# Designing a nanobody against a gp18 plug domain protein

The target is a protein from Asaia that contains a cyanophage baseplate Pam3 plug gp18 domain. The sequence used here may be just one domain of it.

Target sequence: MTGIIPLTATPYQTLNIVLDGQNIRLDVQQRRTGVYLNVWLNDVQVVAGALALTDTYIVRAAYLGLPGDFAFIDLQGSDDPDYSGFGTRWFLFYSGA

Starting nanobody, 120 residues: QVQLQESGGGLVQAGGSLRLSCAASGSIESFEFLDWDRQAPGKQRELVATILKSGEALYADSVKGRFTISRDNAKNTVYLQMNSLKPEDTAVYYCNARQFRDGRIKPDYWGQGTQVTVSS

Here is the predicted structure of the unmutated complex.
Amino acid sequence: MTGIIPLTATPYQTLNIVLDGQNIRLDVQQRRTGVYLNVWLNDVQVVAGALALTDTYIVRAAYLGLPGDFAFIDLQGSDDPDYSGFGTRWFLFYSGA
Amino acid sequence: QVQLQESGGGLVQAGGSLRLSCAASGSIESFEFLDWDRQAPGKQRELVATILKSGEALYADSVKGRFTISRDNAKNTVYLQMNSLKPEDTAVYYCNARQFRDGRIKPDYWGQGTQVTVSS
Repeated sequence: MTGIIPLTATPYQTLNIVLDGQNIRLDVQQRRTGVYLNVWLNDVQVVAGALALTDTYIVRAAYLGLPGDFAFIDLQGSDDPDYSGFGTRWFLFYSGA
Repeated sequence: QVQLQESGGGLVQAGGSLRLSCAASGSIESFEFLDWDRQAPGKQRELVATILKSGEALYADSVKGRFTISRDNAKNTVYLQMNSLKPEDTAVYYCNARQFRDGRIKPDYWGQGTQVTVSS
């Protein structure tokens, strides 16, 4: 499965989504130093506080059992994401195996 | 080894339409993103549109509602339909394929470009 994970322009949000047949909870948090992700796979947290960089896999640990990975795309440059531009400038992308 | 070649550029009057094509020498199914960029003289190259493996498309604000990107995996071809063209759209348009490599999204292949000129 490959596609855009819809985000709202808010400093904190939690999404419960099914990706590649797996139940994923995703926390997206704006902190002072950037945007961070927490990821649960079937109610077990597998990623805590991964820094989101543009054009870069956020998790980078496929051996943790995740069916894919996440990255932000900046449509207006190559800057790392900020919550104020979710849905207009920065888009969260999921790429599955 | 995948090579990309753009075509379909030309001279068109403002308000007109053009369809660009990007033909690949091999399969395009594995690429996470297939992009159209453009570069006007004296300006930085900018992303115009991108299409994902899923078929979802994202557009720069300057072209939303006027341009449409599409892909035909069977023909290994990416298209850019450009409608309501403006003189500001004048540029060399480039096709690019990107995929995740070593934890990053990297451009793997670029075409040579096709000139689009929009006269007022």

The site combines strand residues of the target (Thr2, Gly3, Ile4, Ala71, Ile73, Phe91 and Phe93) with loop residues (Asp55, Thr56, Tyr57 and Leu75). Numbering runs sequentially along each chain and follows no antibody scheme.

Every structure and outcome here comes from computational prediction, with nothing measured in the lab. Each mutant is built on the running best, initially the starting nanobody, and compared with it. All substitutions are in the binder.

1. L58Y with Y59L is predicted to bind worse. In CDR2, Leu58 rests against the target's Leu75 and Phe91, while Tyr59 only grazes Leu75. The model cannot place the mutant with confidence. A bulky, polar-tipped tyrosine may fit that greasy patch poorly, though either substitution could be responsible.

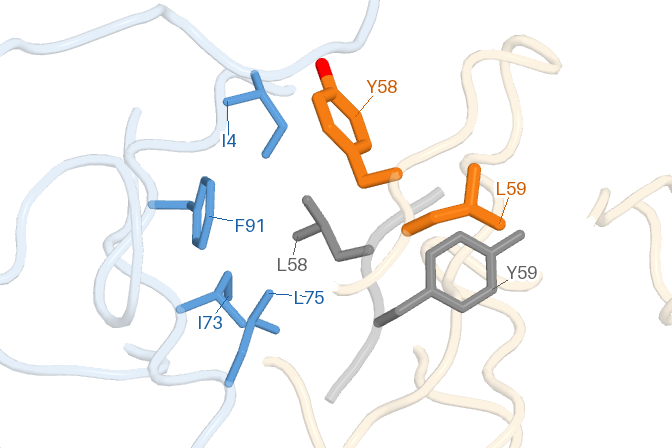
L58Y and Y59L near the target's Ile4, Ile73, Leu75 and Phe91, with old side chains in gray, new ones in orange and target residues in blue. Throughout, dashed lines are the polar contacts of just the one model drawn; only those that persist from model to model count as bonds in the text.

2. L58F with G103Y also reduces predicted binding and gives no reliable pose. Phenylalanine keeps position 58 hydrophobic, while tyrosine adds a ring in CDR3 where Gly103 lightly touches the target's Thr56 and Tyr57. Both aromatic replacements for Leu58 fare poorly, hinting at limited room, but neither is tested alone.

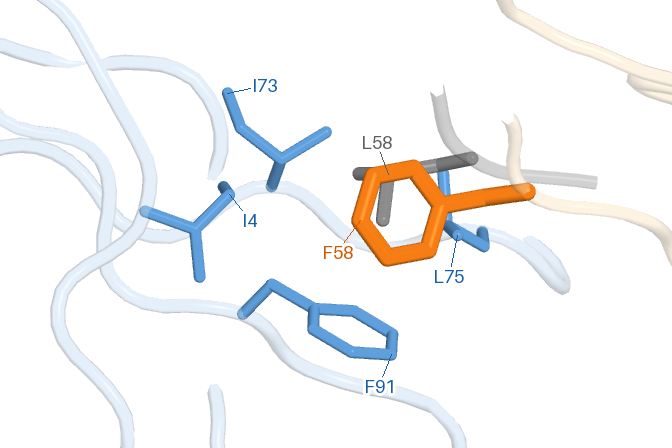
L58F beside the target's Ile4, Ile73, Leu75 and Phe91.

3. E56I is less likely to bind, by the model. Glu56 in CDR2 lies against the target's Ile4 and hydrogen bonds to its backbone. Isoleucine's side chain cannot form that bond, which may be why the mutant has no dependable pose.

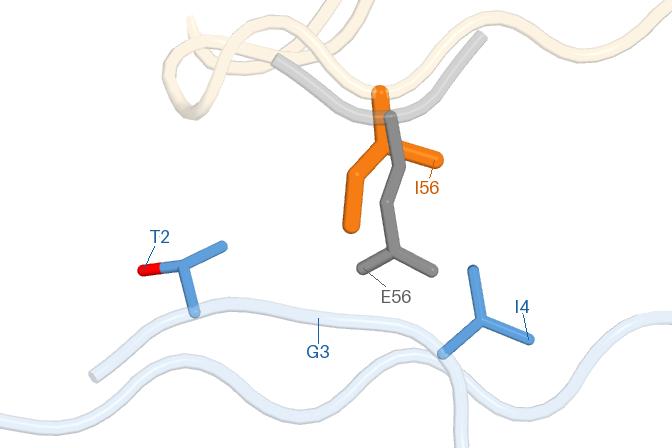
E56I next to the target's Thr2, Gly3 and Ile4.

4. I105L is predicted to bind far better and becomes the running best. Both residues at this CDR3 position pack against the target's Asp55 and share a backbone-to-backbone hydrogen bond with it. Elsewhere, the binder's Glu32 loses its hydrogen bond to the target's Ser95, and its Lys53 and Ser54 loosen from the target's Thr2. These contacts do not explain the gain. Leucine branches farther from the backbone than isoleucine, which might let the loop settle more comfortably.

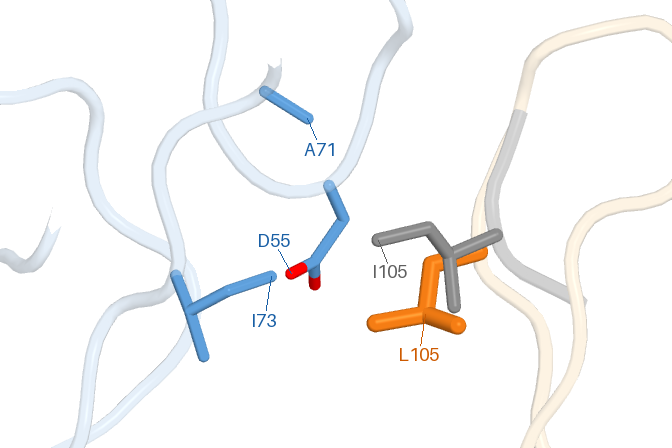
I105L with the target's Asp55, Ala71 and Ile73.

5. With F33K and S54L, predicted binding is sharply reduced. Phe33 in CDR1 covers the target's Ile73 and Phe93, whereas Ser54 in CDR2 only brushes Thr2 and Gly3. No trustworthy pose emerges. Putting a charged lysine on a hydrophobic surface is the likelier cause, although the pair cannot be separated.

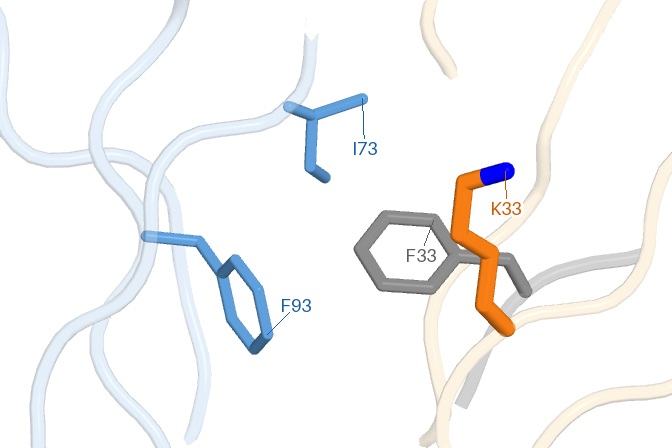
F33K facing the target's Ile73 and Phe93.

6. E56K with L105T is much less likely to bind, by the model, and its placement is uncertain. Lysine reverses the charge of the residue that bonds to the target's Ile4 backbone. Threonine puts a smaller, polar side chain where leucine lies against the target's Asp55. Either could be costly.

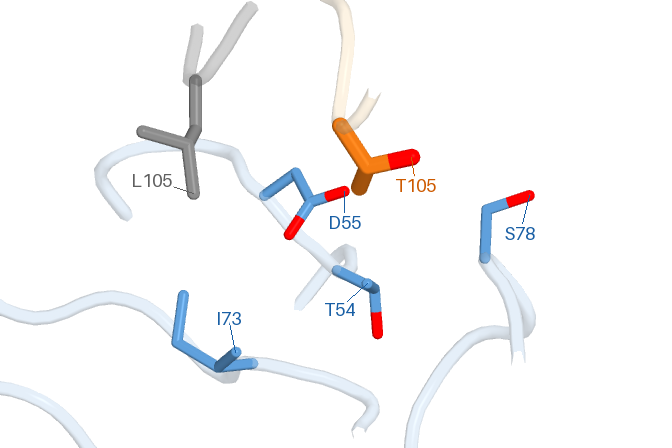
L105T, laid onto the earlier design's pose, with the target's Thr54, Asp55, Ile73 and Ser78.

7. F100V with G103S is predicted to bind far worse. In the running best, Phe100 of CDR3 spans the target's Tyr57, Ala71 and Phe93, but valine reaches only Tyr57. Ser103 keeps glycine's backbone bond to Tyr57 and adds a hydrogen bond to the target's Thr56 and packing against its Arg60. The added contacts do not rescue the mutant, suggesting that the ring's hydrophobic coverage matters more.

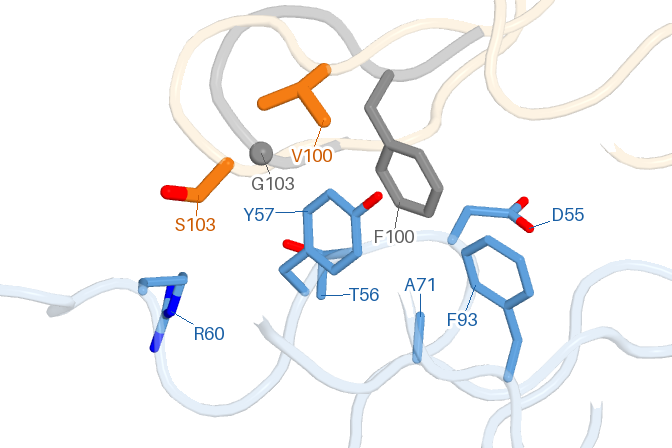
F100V and G103S among the target's Asp55, Thr56, Tyr57, Arg60, Ala71 and Phe93.

8. D102G leaves predicted binding essentially unchanged and is not carried forward. Asp102 in CDR3 makes a backbone hydrogen bond to the target's Arg60, while glycine has no lasting contact with the target. That bond appears dispensable.

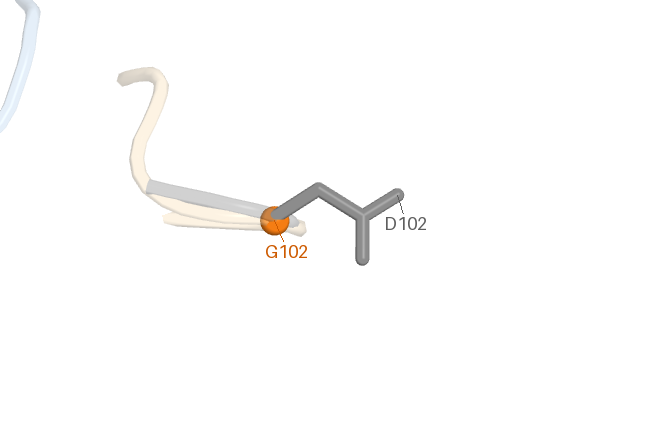
D102G, with no target residue close enough to draw.

9. Predicted binding drops steeply with T50N and F100H, and the model finds no convincing pose. Thr50 in CDR2 only skims the target's Leu75. Histidine keeps a ring at position 100, but a smaller, more polar one that probably suits the target's Tyr57, Ala71 and Phe93 less well. The asparagine may also contribute.

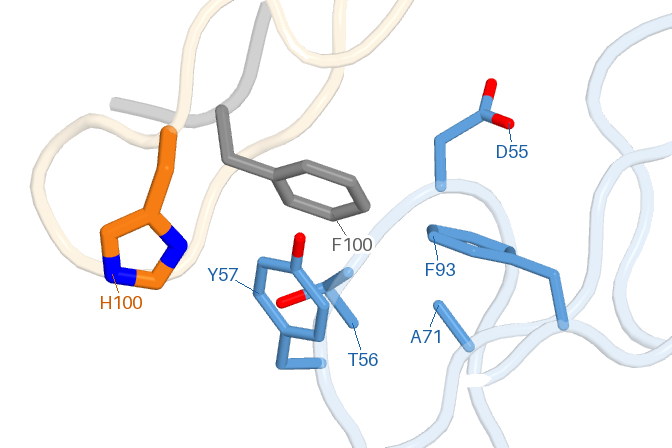
F100H near the target's Asp55, Thr56, Tyr57, Ala71 and Phe93.

10. S54H with L105N is predicted to bind much worse, again without a settled pose. Histidine adds bulk where serine just meets the target's Thr2 and Gly3. Asparagine resembles leucine in shape but is polar, so shape alone may not be enough beside the target's Asp55. The two effects cannot be told apart.

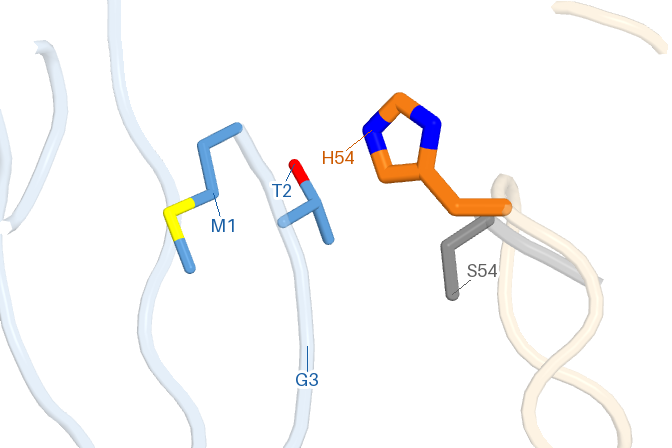
S54H, laid onto the earlier design's pose, by the target's Met1, Thr2 and Gly3.

11. F33H alone is far less likely to bind, by the model. Where phenylalanine covers the target's Ile73 and Phe93, histidine makes only glancing contact with Ile73. The binder's Phe100 also lets go of the target's Ala71 and Phe93, so the two binder rings seem to work as one hydrophobic cluster. New hydrogen bonds to the target's Ser95 and Thr2, and a salt bridge from the binder's Arg98 to the target's Asp55, do not compensate.

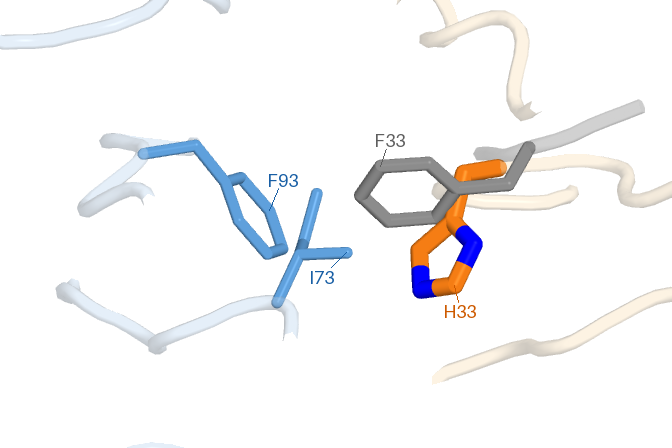
F33H against the target's Ile73 and Phe93.

12. F33Y with G103Y greatly reduces predicted binding and leaves the pose unresolved. Tyr33 would bring a hydroxyl toward the target's Ile73 and Phe93. Tyr103 replaces a flexible glycine whose backbone bonds to the target's Tyr57. G103Y also appears in mutant 2, which makes it suspect, but it is never isolated.

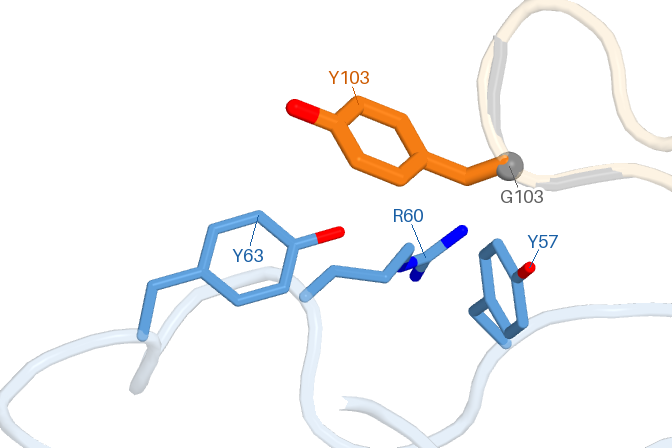
G103Y near the target's Tyr57, Arg60 and Tyr63.

13. R98M with R104D is predicted to bind far worse. In CDR3, Arg98 sits loosely by the target's Asp55 and Ile73, and methionine keeps no stable contact. Arg104 only grazes the target's Asp55, Thr56 and Arg60, whereas aspartate gains a hydrogen bond to Thr56 and a salt bridge with Arg60. The contacts do not account for the drop. Removing two positive charges near the acidic Asp55 is one possible cause.

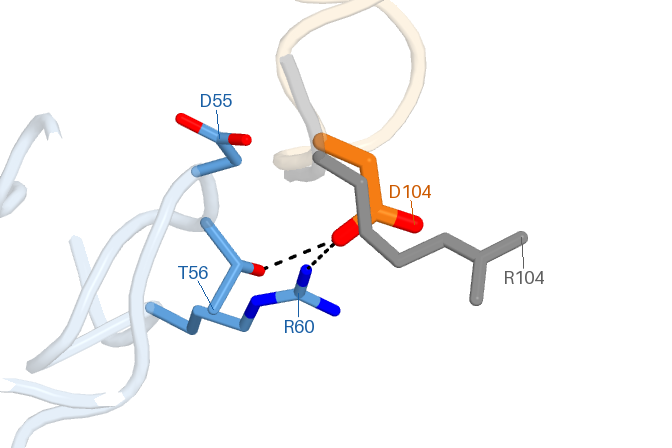
R104D with the target's Asp55, Thr56 and Arg60.

14. E32N with K53T improves predicted binding and becomes the running best. In CDR1, Glu32 lightly touches the target's Thr2, Phe93 and Ser95, and asparagine stays near the last two. In CDR2, Thr53 just reaches Thr2, where lysine has no consistent contact. The binder's Phe100 also gains packing against the target's Thr56. Shorter, neutral side chains at the rim may help the core seat itself, though neither substitution can take the credit alone.

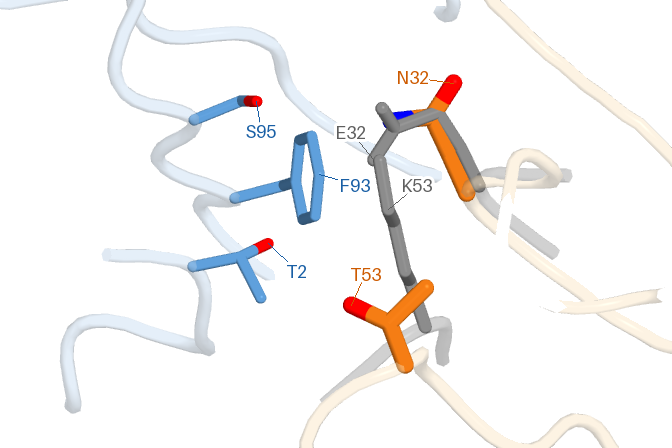
E32N and K53T near the target's Thr2, Phe93 and Ser95.

15. L105R is much less likely to bind, by the model. Arginine still lies against the target's Asp55 and forms a salt bridge with it, but the backbone hydrogen bond is gone. The binder's Phe100 loses the target's Thr56 and Ala71, and its Leu52 trades the target's Phe93 for Thr2. Although the binder's Asn32 gains two hydrogen bonds, pairing the charges seems to cost more valuable backbone contact and packing.

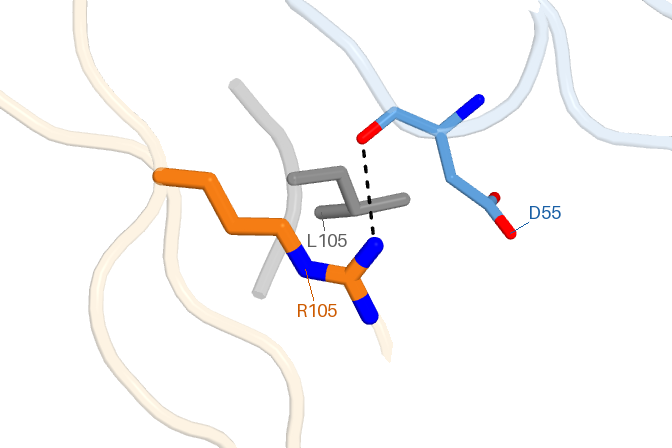
L105R beside the target's Asp55, with the old binder laid onto the new pose.

16. E29S with D108L is predicted to bind better and takes over as the running best. Neither position 29 in CDR1 nor 108 in CDR3 has a persistent target contact, before or after, so direct contacts offer no explanation. Removing two negative charges could alter loop shape or long-range electrostatics.

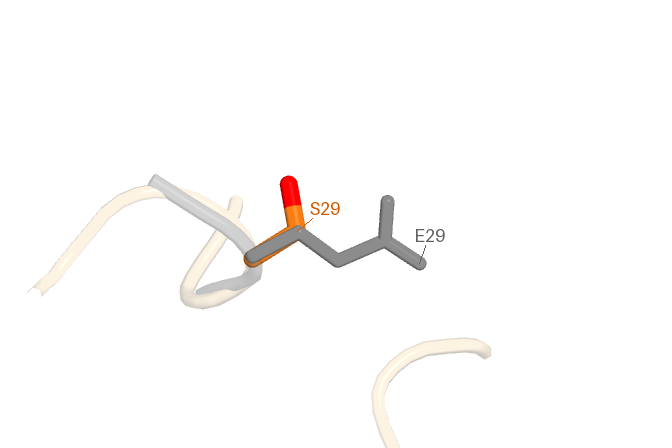
E29S, with no target residue near enough to be shown.

17. Y59F with L105V strongly reduces predicted binding. Phe59 skims the target's Leu75 as tyrosine does, and Val105 keeps both the packing and the backbone bond with the target's Asp55. The binder gains hydrogen bonds to the target's Thr2, while its Phe100 loses the target's Thr56. Valine, like isoleucine and threonine, branches close to the backbone, which may sit badly here, but Y59F could share the blame.

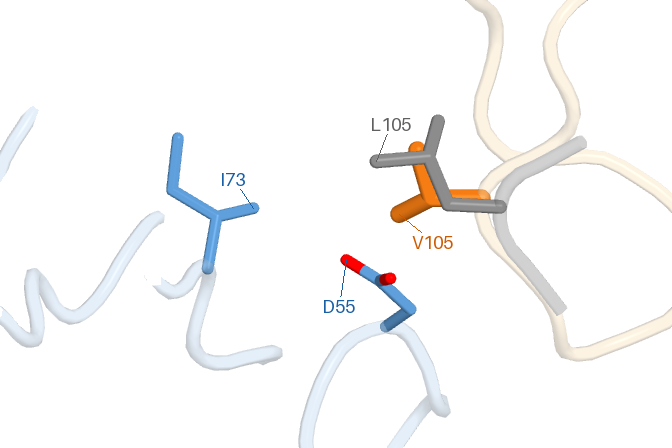
L105V with the target's Asp55 and Ile73.

The overall best is mutant 16, which carries E29S, E32N, K53T, I105L and D108L. It is predicted to bind far better than the starting nanobody, and its interface is modelled with confidence.

Final sequence: QVQLQESGGGLVQAGGSLRLSCAASGSISSFNFLDWDRQAPGKQRELVATILTSGEALYADSVKGRFTISRDNAKNTVYLQMNSLKPEDTAVYYCNARQFRDGRLKPLYWGQGTQVTVSS

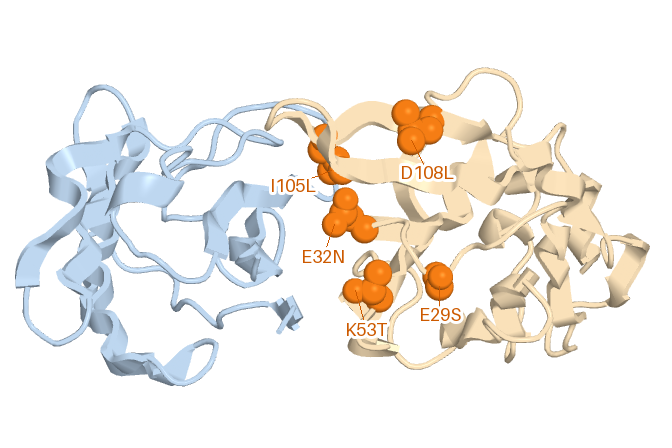
The final complex, with the target in pale blue, the binder in pale orange and side chains that differ from the start as orange spheres.

The predictions favor a hydrophobic core built on two binder phenylalanines: Phe33 over the target's Ile73 and Phe93, and Phe100 across its Thr56, Tyr57, Ala71 and Phe93. Binder leucines extend that core. Leu52 meets the target's Gly3, Ile4 and Phe93, Leu58 meets Ile4, Leu75 and Phe91, and framework Leu47 meets Leu75.

Around the core, the model favors hydrogen bonds to the target's backbone, from the binder's Glu56 to Ile4, Gly103 to Tyr57 and Leu105 to Asp55. Leucine is the best residue tried at binder position 105, and the paired results support small neutral residues at 32 and 53 and uncharged ones at 29 and 108.

The predictions argue against polar or smaller replacements for the two phenylalanines, against giving up Glu56 and, more tentatively, against rings at 58 or 103 and losing both CDR3 arginines, Arg98 and Arg104. Above all, they discourage adding a salt bridge or peripheral hydrogen bond at the expense of core packing.